The target is the probable amino-acid import ATP-binding protein YxeO, from bacteria.

Target sequence: MVFQSWNLFHNLTALQNITEGLIYAQKRPRHDAVAVAERLLKQVGLLHKKDHYPNSLSGGQKQRIGIARALAINPAVLLLDEPTSALDPEKVGEVLTLIQDIAANGQTMIIVTHEMEFARQVASRVVFMENGEIVEQGPPEQIFGAALHTRTQAFLARLRFQA

Starting minibinder: MPIQKSIETKEGKRLNYAINVFEDYNYEGFFILIIQKQSKEEIENILQVLRELREEYDFEVFDLLIKVFEELLKEH

Computed backbone of the complex, before any changes:
Amino acid sequence: MVFQSWNLFHNLTALQNITEGLIYAQKRPRHDAVAVAERLLKQVGLLHKKDHYPNSLSGGQKQRIGIARALAINPAVLLLDEPTSALDPEKVGEVLTLIQDIAANGQTMIIVTHEMEFARQVASRVVFMENGEIVEQGPPEQIFGAALHTRTQAFLARLRFQA
Amino acid sequence: MPIQKSIETKEGKRLNYAINVFEDYNYEGFFILIIQKQSKEEIENILQVLRELREEYDFEVFDLLIKVFEELLKEH
């Protein structure tokens, strides 16, 4: 199993990690960039951590800062690769709640995961992939509750056994 | 470092996107989750982003995502 983690600039605070793209890529005035970043930090529940460096943040806090940084540019689509894979079970719930809040605001997201419970709670559409193929796709209640393909059924059985 | 980029549509509109770098998952099963229902225009914009990513990174996951969103476009 291969996990992805967010790469924050270690020498920048949480606030600076979010403002970096706004100031230097989008050429926004610093005061505007800071206002946007503080709003996003509040949205991810970390405004009180704005002046902290990544080394002093938990894995779940770093993931939420990374998501805030990605949201700062108003993306048409947010692509997340295994956003909870480096987190202990306690911290997964924080990211799950955040993803649900982002979705409620209308943000399109594409998330790669093999965490079944996370997938079941956040997805509008689930695509099961194995060996470079789309095996089955549909709503989460179909894929996790009534899978049609034996490859999907076998994979779900392995995940439930390992859980 | 997460990749934050923008591209220009044929209509001259700037599209921003953000992506974490993928690693190789090609031998074990996994789920791709699509969150939110998209309009036809949103699907077309997402396809343009995915094709740009496919050209830049040559990752199999982008070919599969393009197929998924092409099917979604047909549903509209």
């Amino acid at each position: 199993m291969v996990f992805q983690s967010w790469n924050l600039f270690h020498n920048l605070t949480a606030l600076q990690n979010i403002t970096e793209g706004l100031i230097y890529a989008q050429k926004r005035p610093r005061h505007d960039a800071v206002a946007v970043a503080e709003r996003l930090l509040k949205q991810v529940g970390l405004l009180h951590k704005k002046d902290h460096y990544p080394n002093s943040l938990s894995g779940g806090q770093k993931q939420r800062i990374g998501i805030a940084r990605a949201l700062a540019i108003n993306p048409a689509v947010l692509l997340l690769d295994e956003p909870t894979s480096a987190l202990d079970p306690e911290k997964v719930g924080e990211v799950l709640t955040l993803i649900q809040d982002i979705a409620a605001n209308g943000q399109t997201m594409i998330i790669v995961t093999h965490e079944m419970e996370f997938a079941r709670q956040v997805a509008s559409r689930v695509v099961f992939m194995e060996n470079g193929e789309i095996v089955e796709q549909g709503p989460p209640e179909q894929i996790f509750g009534a899978a049609l393909h034996t490859r999907t059924q076998a994979f779900l059985a392995r995940l439930r056994f390992q859980a | 470092m997460p990749i934050q980029k923008s591209i220009e549509t044929k209509e001259g509109k700037r599209l921003n996107y953000a992506i974490n770098v993928f690693e190789d998952y090609n031998y074990e099963g996994f789920f791709i989750l699509i969150i939110q229902k998209q309009s036809k225009e949103e699907i077309e914009n997402i396809l343009q982003v995915l094709r740009e990513l496919r050209e830049e990174y040559d990752f199999e996951v982008f070919d599969l995502l393009i197929k998924v969103f092409e099917e979604l476009l047909k549903e509209h």

All structures and outcomes here come from computational prediction, and none has been confirmed by experiment.

Step 1, L33->F/L64->V, is predicted to improve binding. In the binder's third strand, F33 keeps its backbone hydrogen bond to target I111 and trades side-chain contact with I111 and F118 for M116 and F144. In the second helix, V64 loses target G132. Neither edit can be credited alone, and both enter the template, the best design so far and the base for further edits.

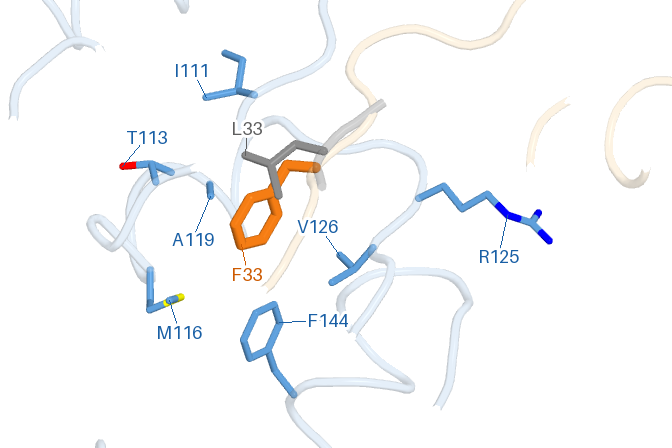
L33->F near target I111, M116 and F144, with the old side chain gray, the new one orange and target residues blue. Dashes in these pictures mark polar contacts in a single prediction; the text goes by what most predictions agree on, which may be fewer bonds.

Step 2, Q4->I/I19->F/I32->Y/L72->W, gives a far poorer predicted binder. I4 loses a hydrogen bond to target R69, while F19 and W72 keep their partners. Y32 leaves target V127 to pair with I111, among the residues that surrounded binder F33. The binder shifts, apparently because its third strand slips out of register.

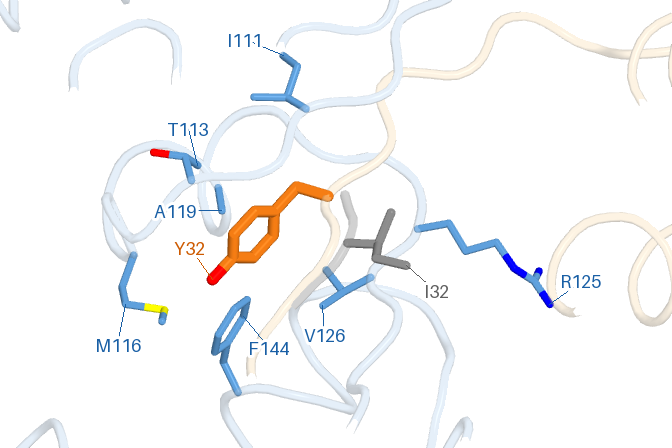
I32->Y with target I111, T113, A119, V126 and F144.

Step 3, M1->R/E28->R/I32->Y/L50->V, is much less likely to bind, by the model. R28 gains a salt bridge to target E130, but R1 and V50 have no stable partner. Y32 again pairs with target I111 as the binder shifts. It is the only edit shared with step 2, which suggests that the bulky ring displaces the strand.

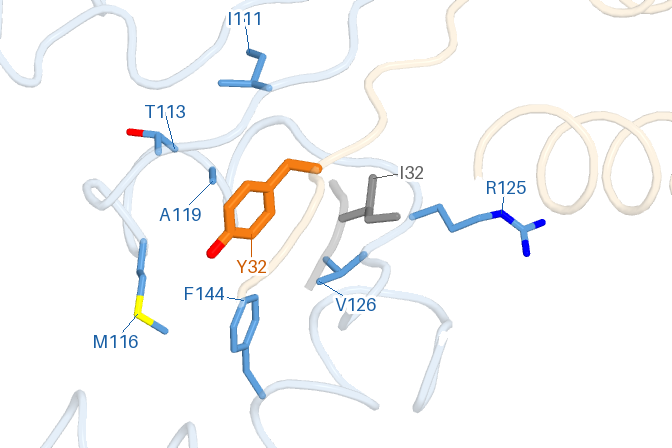
I32->Y near target I111, A119 and F144, with the earlier binder superimposed on the new pose.

Step 4, F22->V/L72->E, is predicted to impair binding. Loop residue V22 gives up the ring's contacts with target L79, L80, D81 and V112. E72 hardly reaches target R125 despite their opposite charges, and binder E75 loses its salt bridge to that arginine. Either site could be responsible, and the template stays.

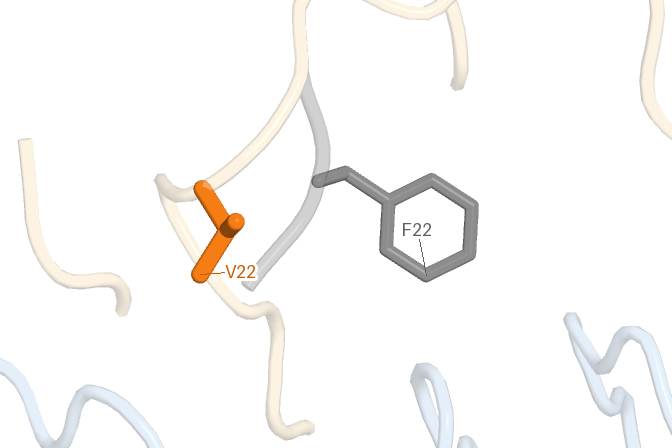
F22->V with the earlier binder superimposed on the new pose and no target residue near enough to draw.

Step 5, P2->A/Q4->Y/F22->D/F33->A, yields a better predicted binder. In the first strand, A2 meets target W6, and Y4 lies against A70 and I73. Second-strand Y17 gains target A76 and V77. D22 and A33 shed most of the aromatic contacts, so neither ring appears essential, though gains elsewhere may mask a cost. All four edits join the template.

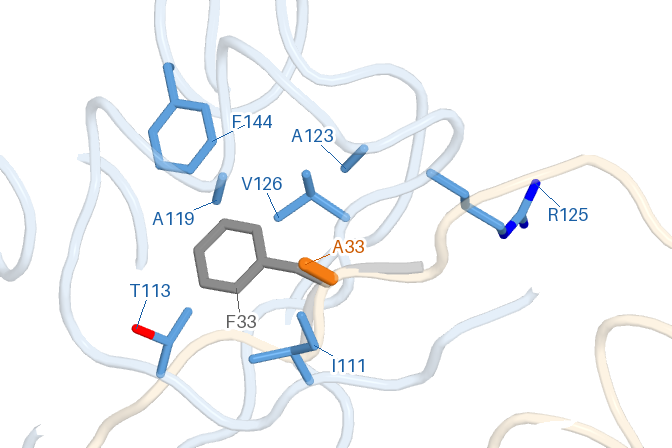
F33->A with target I111, A119, V126 and F144.

With step 6, Y17->F/N20->Q/F31->L/A33->P, the model finds binding less likely. F17 and Q20 keep the existing contacts. L31, however, leaves the hydrophobic pocket around target F144, F155 and L159 and pairs with V127 instead of T113. Proline has no backbone NH, and P33 loses its pairing with target I111, plausibly rearranging the strand.

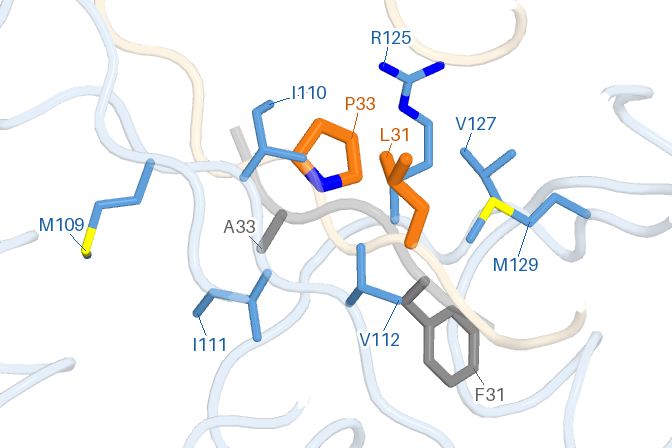
F31->L/A33->P near target V112, R125 and V127, with the earlier binder superimposed on the new pose.

Step 7, N16->I/I32->V, is a poorer predicted binder. Both positions keep their backbone pairing, but I16 cannot make asparagine's side-chain hydrogen bond to the backbone of target I73, and the shorter V32 no longer reaches target M129. The two losses cannot be separated here.

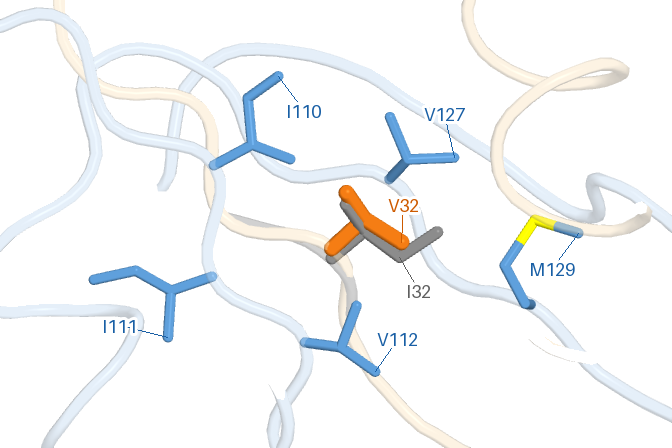
I32->V with target V112, V127 and M129.

Step 8, I35->V, leaves predicted binding about the same and is not kept. At the end of the third strand, valine loses target I111 but still touches A103, M109 and V122. This site seems to tolerate a slightly smaller branched side chain.

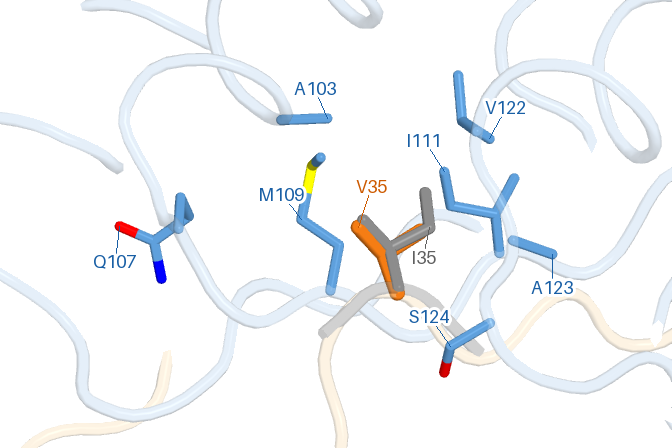
I35->V among target A103, M109, I111 and V122.

Step 9, N20->W/I34->Q, impairs predicted binding. W20 adds target S5, G66 and L80, and Q34 gains a side-chain hydrogen bond to target R125. Meanwhile, binder A2 loses target W6 and binder V21 loses target D81. Crowding by tryptophan or added polarity at 34 may outweigh the gains, but the contacts do not settle it.

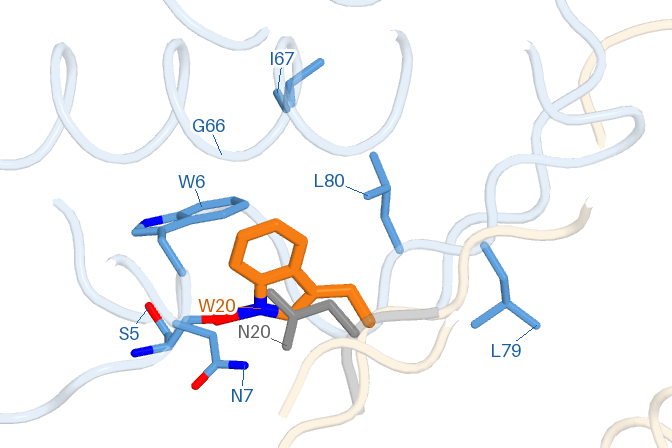
N20->W beside target S5, W6, G66 and L80.

Step 10, Y17->I/I34->T, is predicted to impair binding severely. I17 loses the ring's hold on target A76 and V77. T34 retains its backbone bonds but no longer rests against target R125. Strand pairing alone seems insufficient, and isoleucine probably suits the nonpolar stem of that arginine, although either edit could drive the drop.

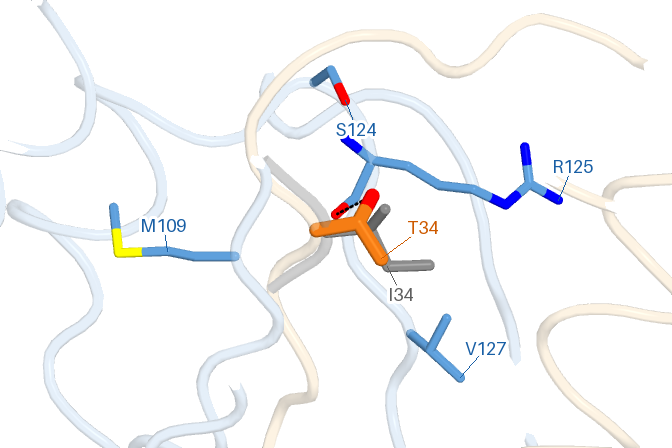
I34->T with target S124, R125 and V127.

Step 11, N20->K/V68->A, is about as likely to bind as the template, by the model, and is set aside. K20 preserves the pairing with target L79 and D81 and bonds to the target's Q4 backbone. Helix residue A68 largely withdraws from target V127 and I134. Both changes may be mild, or they may cancel.

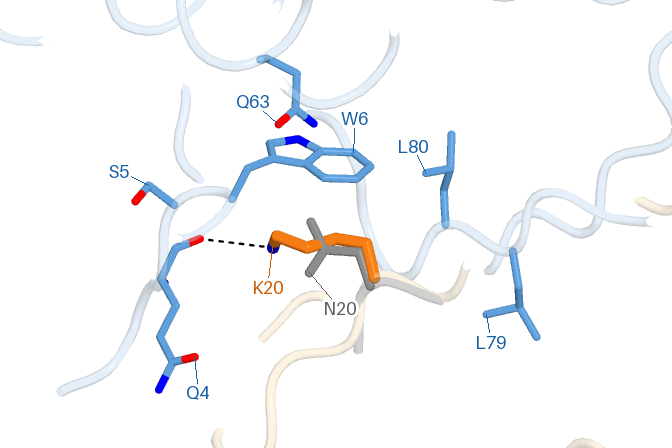
N20->K near target Q4, W6 and L79.

Step 12, Y4->W/N16->L/I35->L/L72->F, produces a much poorer predicted binder. Contacts fall away in all three strands: W4 loses target A70 and I73, L16 loses its bonds to target I73 and A76, and L35 leaves the target's M109 and V122. Only F72 keeps its partner, target R125. The disruption is too broad to assign to one edit.

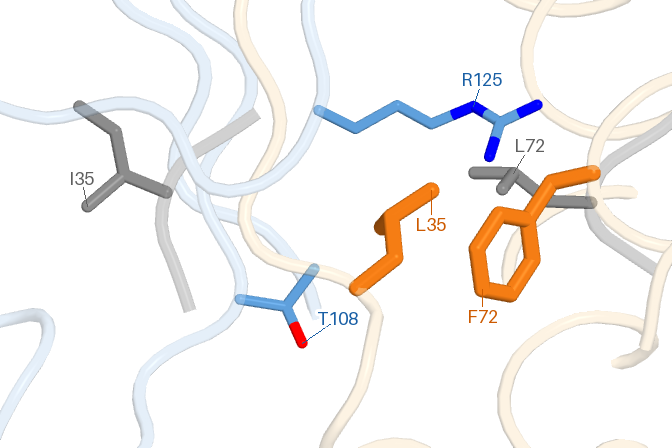
I35->L/L72->F near target T108 and R125, with the earlier binder superimposed on the new pose.

Step 13, G29->F, makes little difference to predicted binding. At the start of the third strand, the new ring meets target H114, F128 and F155, while binder F31 loses target L156 and L159. The two rings may compete for the same region. The template keeps glycine.

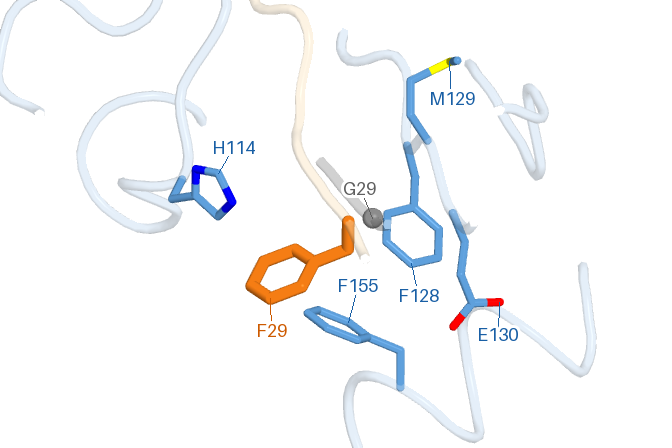
G29->F with target H114, F128 and F155.

Step 14, V64->Y, is predicted to improve binding. From the second helix, tyrosine keeps target M129 and extends to G132. Elsewhere, binder Y25 gains target D81 and S85, and binder V61 gains target V112. The original leucine also reached G132, so the benefit may come from greater reach or a resettled interface and need not depend on aromaticity. Y64 enters the template.

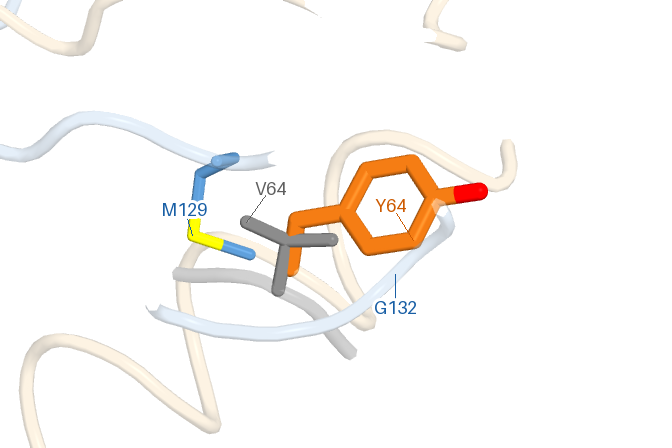
V64->Y beside target M129 and G132.

After step 15, Y25->K, predicted binding is essentially unchanged. In the loop, lysine stays against target D81 and E82 but loses the hydrogen bond to S85. That bond seems dispensable, unless the positive charge compensates near these acids. The edit is not carried forward.

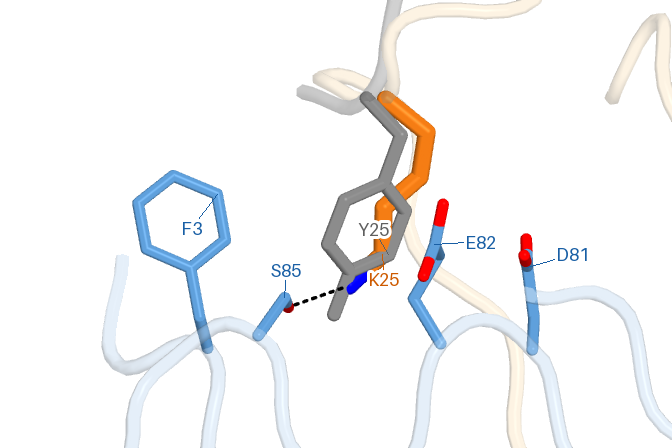
Y25->K with target D81, E82 and S85.

Step 16, N26->D/Q38->V, is a comparable predicted binder and leaves the template as it is. D26 loses a backbone bond to target H114, and V38, like the glutamine, only grazes target T108. Both loop positions appear peripheral.

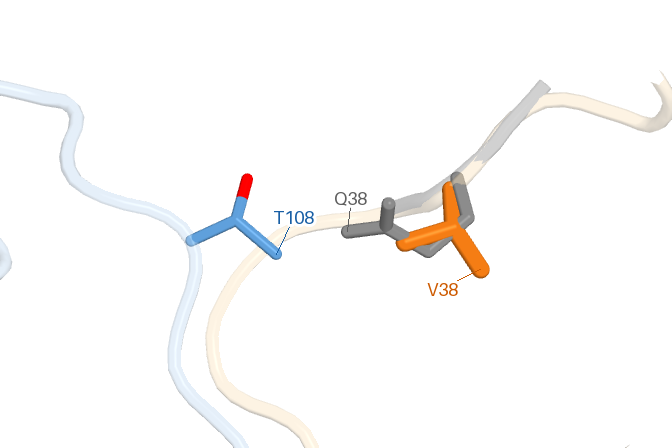
Q38->V beside target T108.

By the model, step 17, N16->Y/A18->L/F31->I/A33->N, is far less likely to bind. L18 gains target W6 and L78, but Y16 loses the hydrogen bond to target I73. I31 retains only F144 and F155 of the target's pocket, and N33 brings a polar amide into nonpolar surroundings while losing target A119. Poorer filling of this region is a plausible cause, though no edit is isolated.

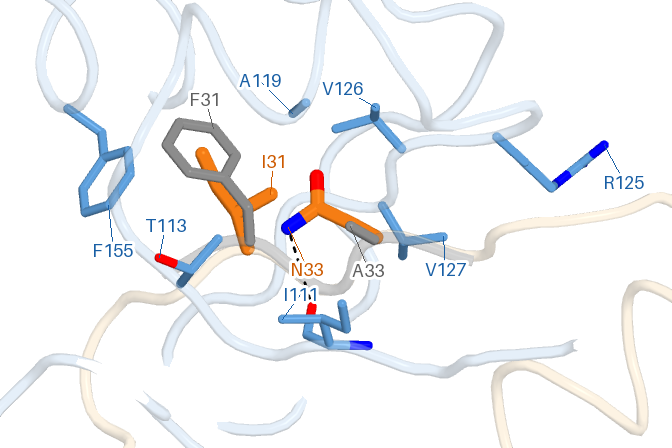
F31->I/A33->N with target I111, T113, A119 and F155.

Step 18, I32->Q, sharply impairs predicted binding. Glutamine keeps the backbone pairing with target V127 but swaps M129 for V112, and binder M1, V21 and Y25 lose contacts farther away. Burying an amide among hydrophobic side chains is probably costly. Together with the tyrosine and valine variants, this suggests that position 32 is sensitive to both polarity and size.

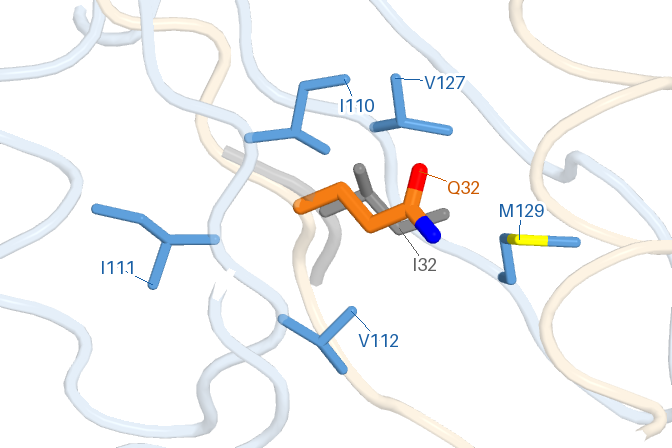
I32->Q among target I110, V112, V127 and M129.

Step 19, Y25->S/G29->E, is predicted to leave binding about level and is not kept. S25 mostly lets go of target D81, E82 and S85. E29 touches target F128 and F155 and forms a salt bridge with R158, but it also sits near target E130, whose like charge may offset the gain.

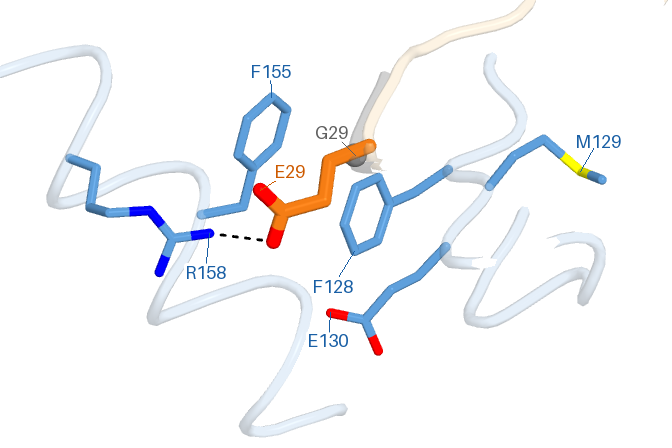
G29->E with target F128, E130, F155 and R158.

The best design is the template from step 14, a far better predicted binder than the start. Its net edits are P2->A/Q4->Y/F22->D/L33->A/L64->Y.

Final sequence: MAIYKSIETKEGKRLNYAINVDEDYNYEGFFIAIIQKQSKEEIENILQVLRELREEYDFEVFDYLIKVFEELLKEH

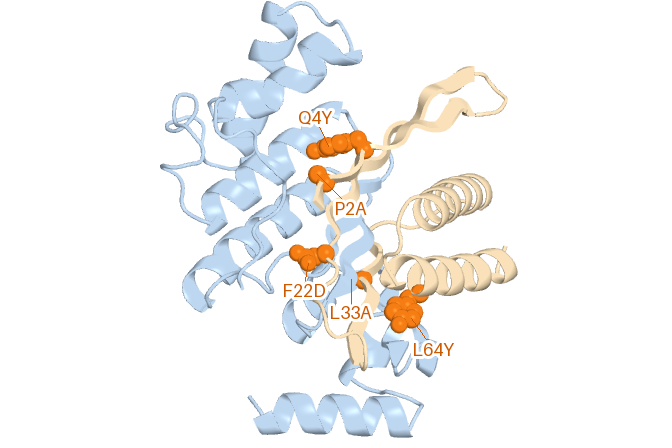
The whole final complex, with the target pale blue, the binder pale orange and side chains that differ from the start as orange spheres.

The predictions favor a binder whose second strand pairs with target A76 to D81 and whose third runs between target M109 to T113 and S124 to M129. On that third strand, they favor aromatic F31 for the pocket around target F144 and F155, isoleucine at 32 and 34, a nonpolar residue at 33, where alanine suffices, and isoleucine or valine at 35. Elsewhere, they favor N16 for its hydrogen bond to target I73, tyrosines at 4 and 17, and Y64 against target M129 and G132. Single edits directly support the choices at 32, 35 and 64, while the rest are inferred from combinations.

Binder positions 25, 26, 29 and 38 accept the substitutions tried with little predicted effect. The predictions argue against polar or bulky residues at 32 and, less certainly, against smaller side chains at 31, proline or asparagine at 33, polar residues at 34 and tryptophan at 20. Added contacts are not expected to help if they disturb the strand register or the hydrophobic packing around it.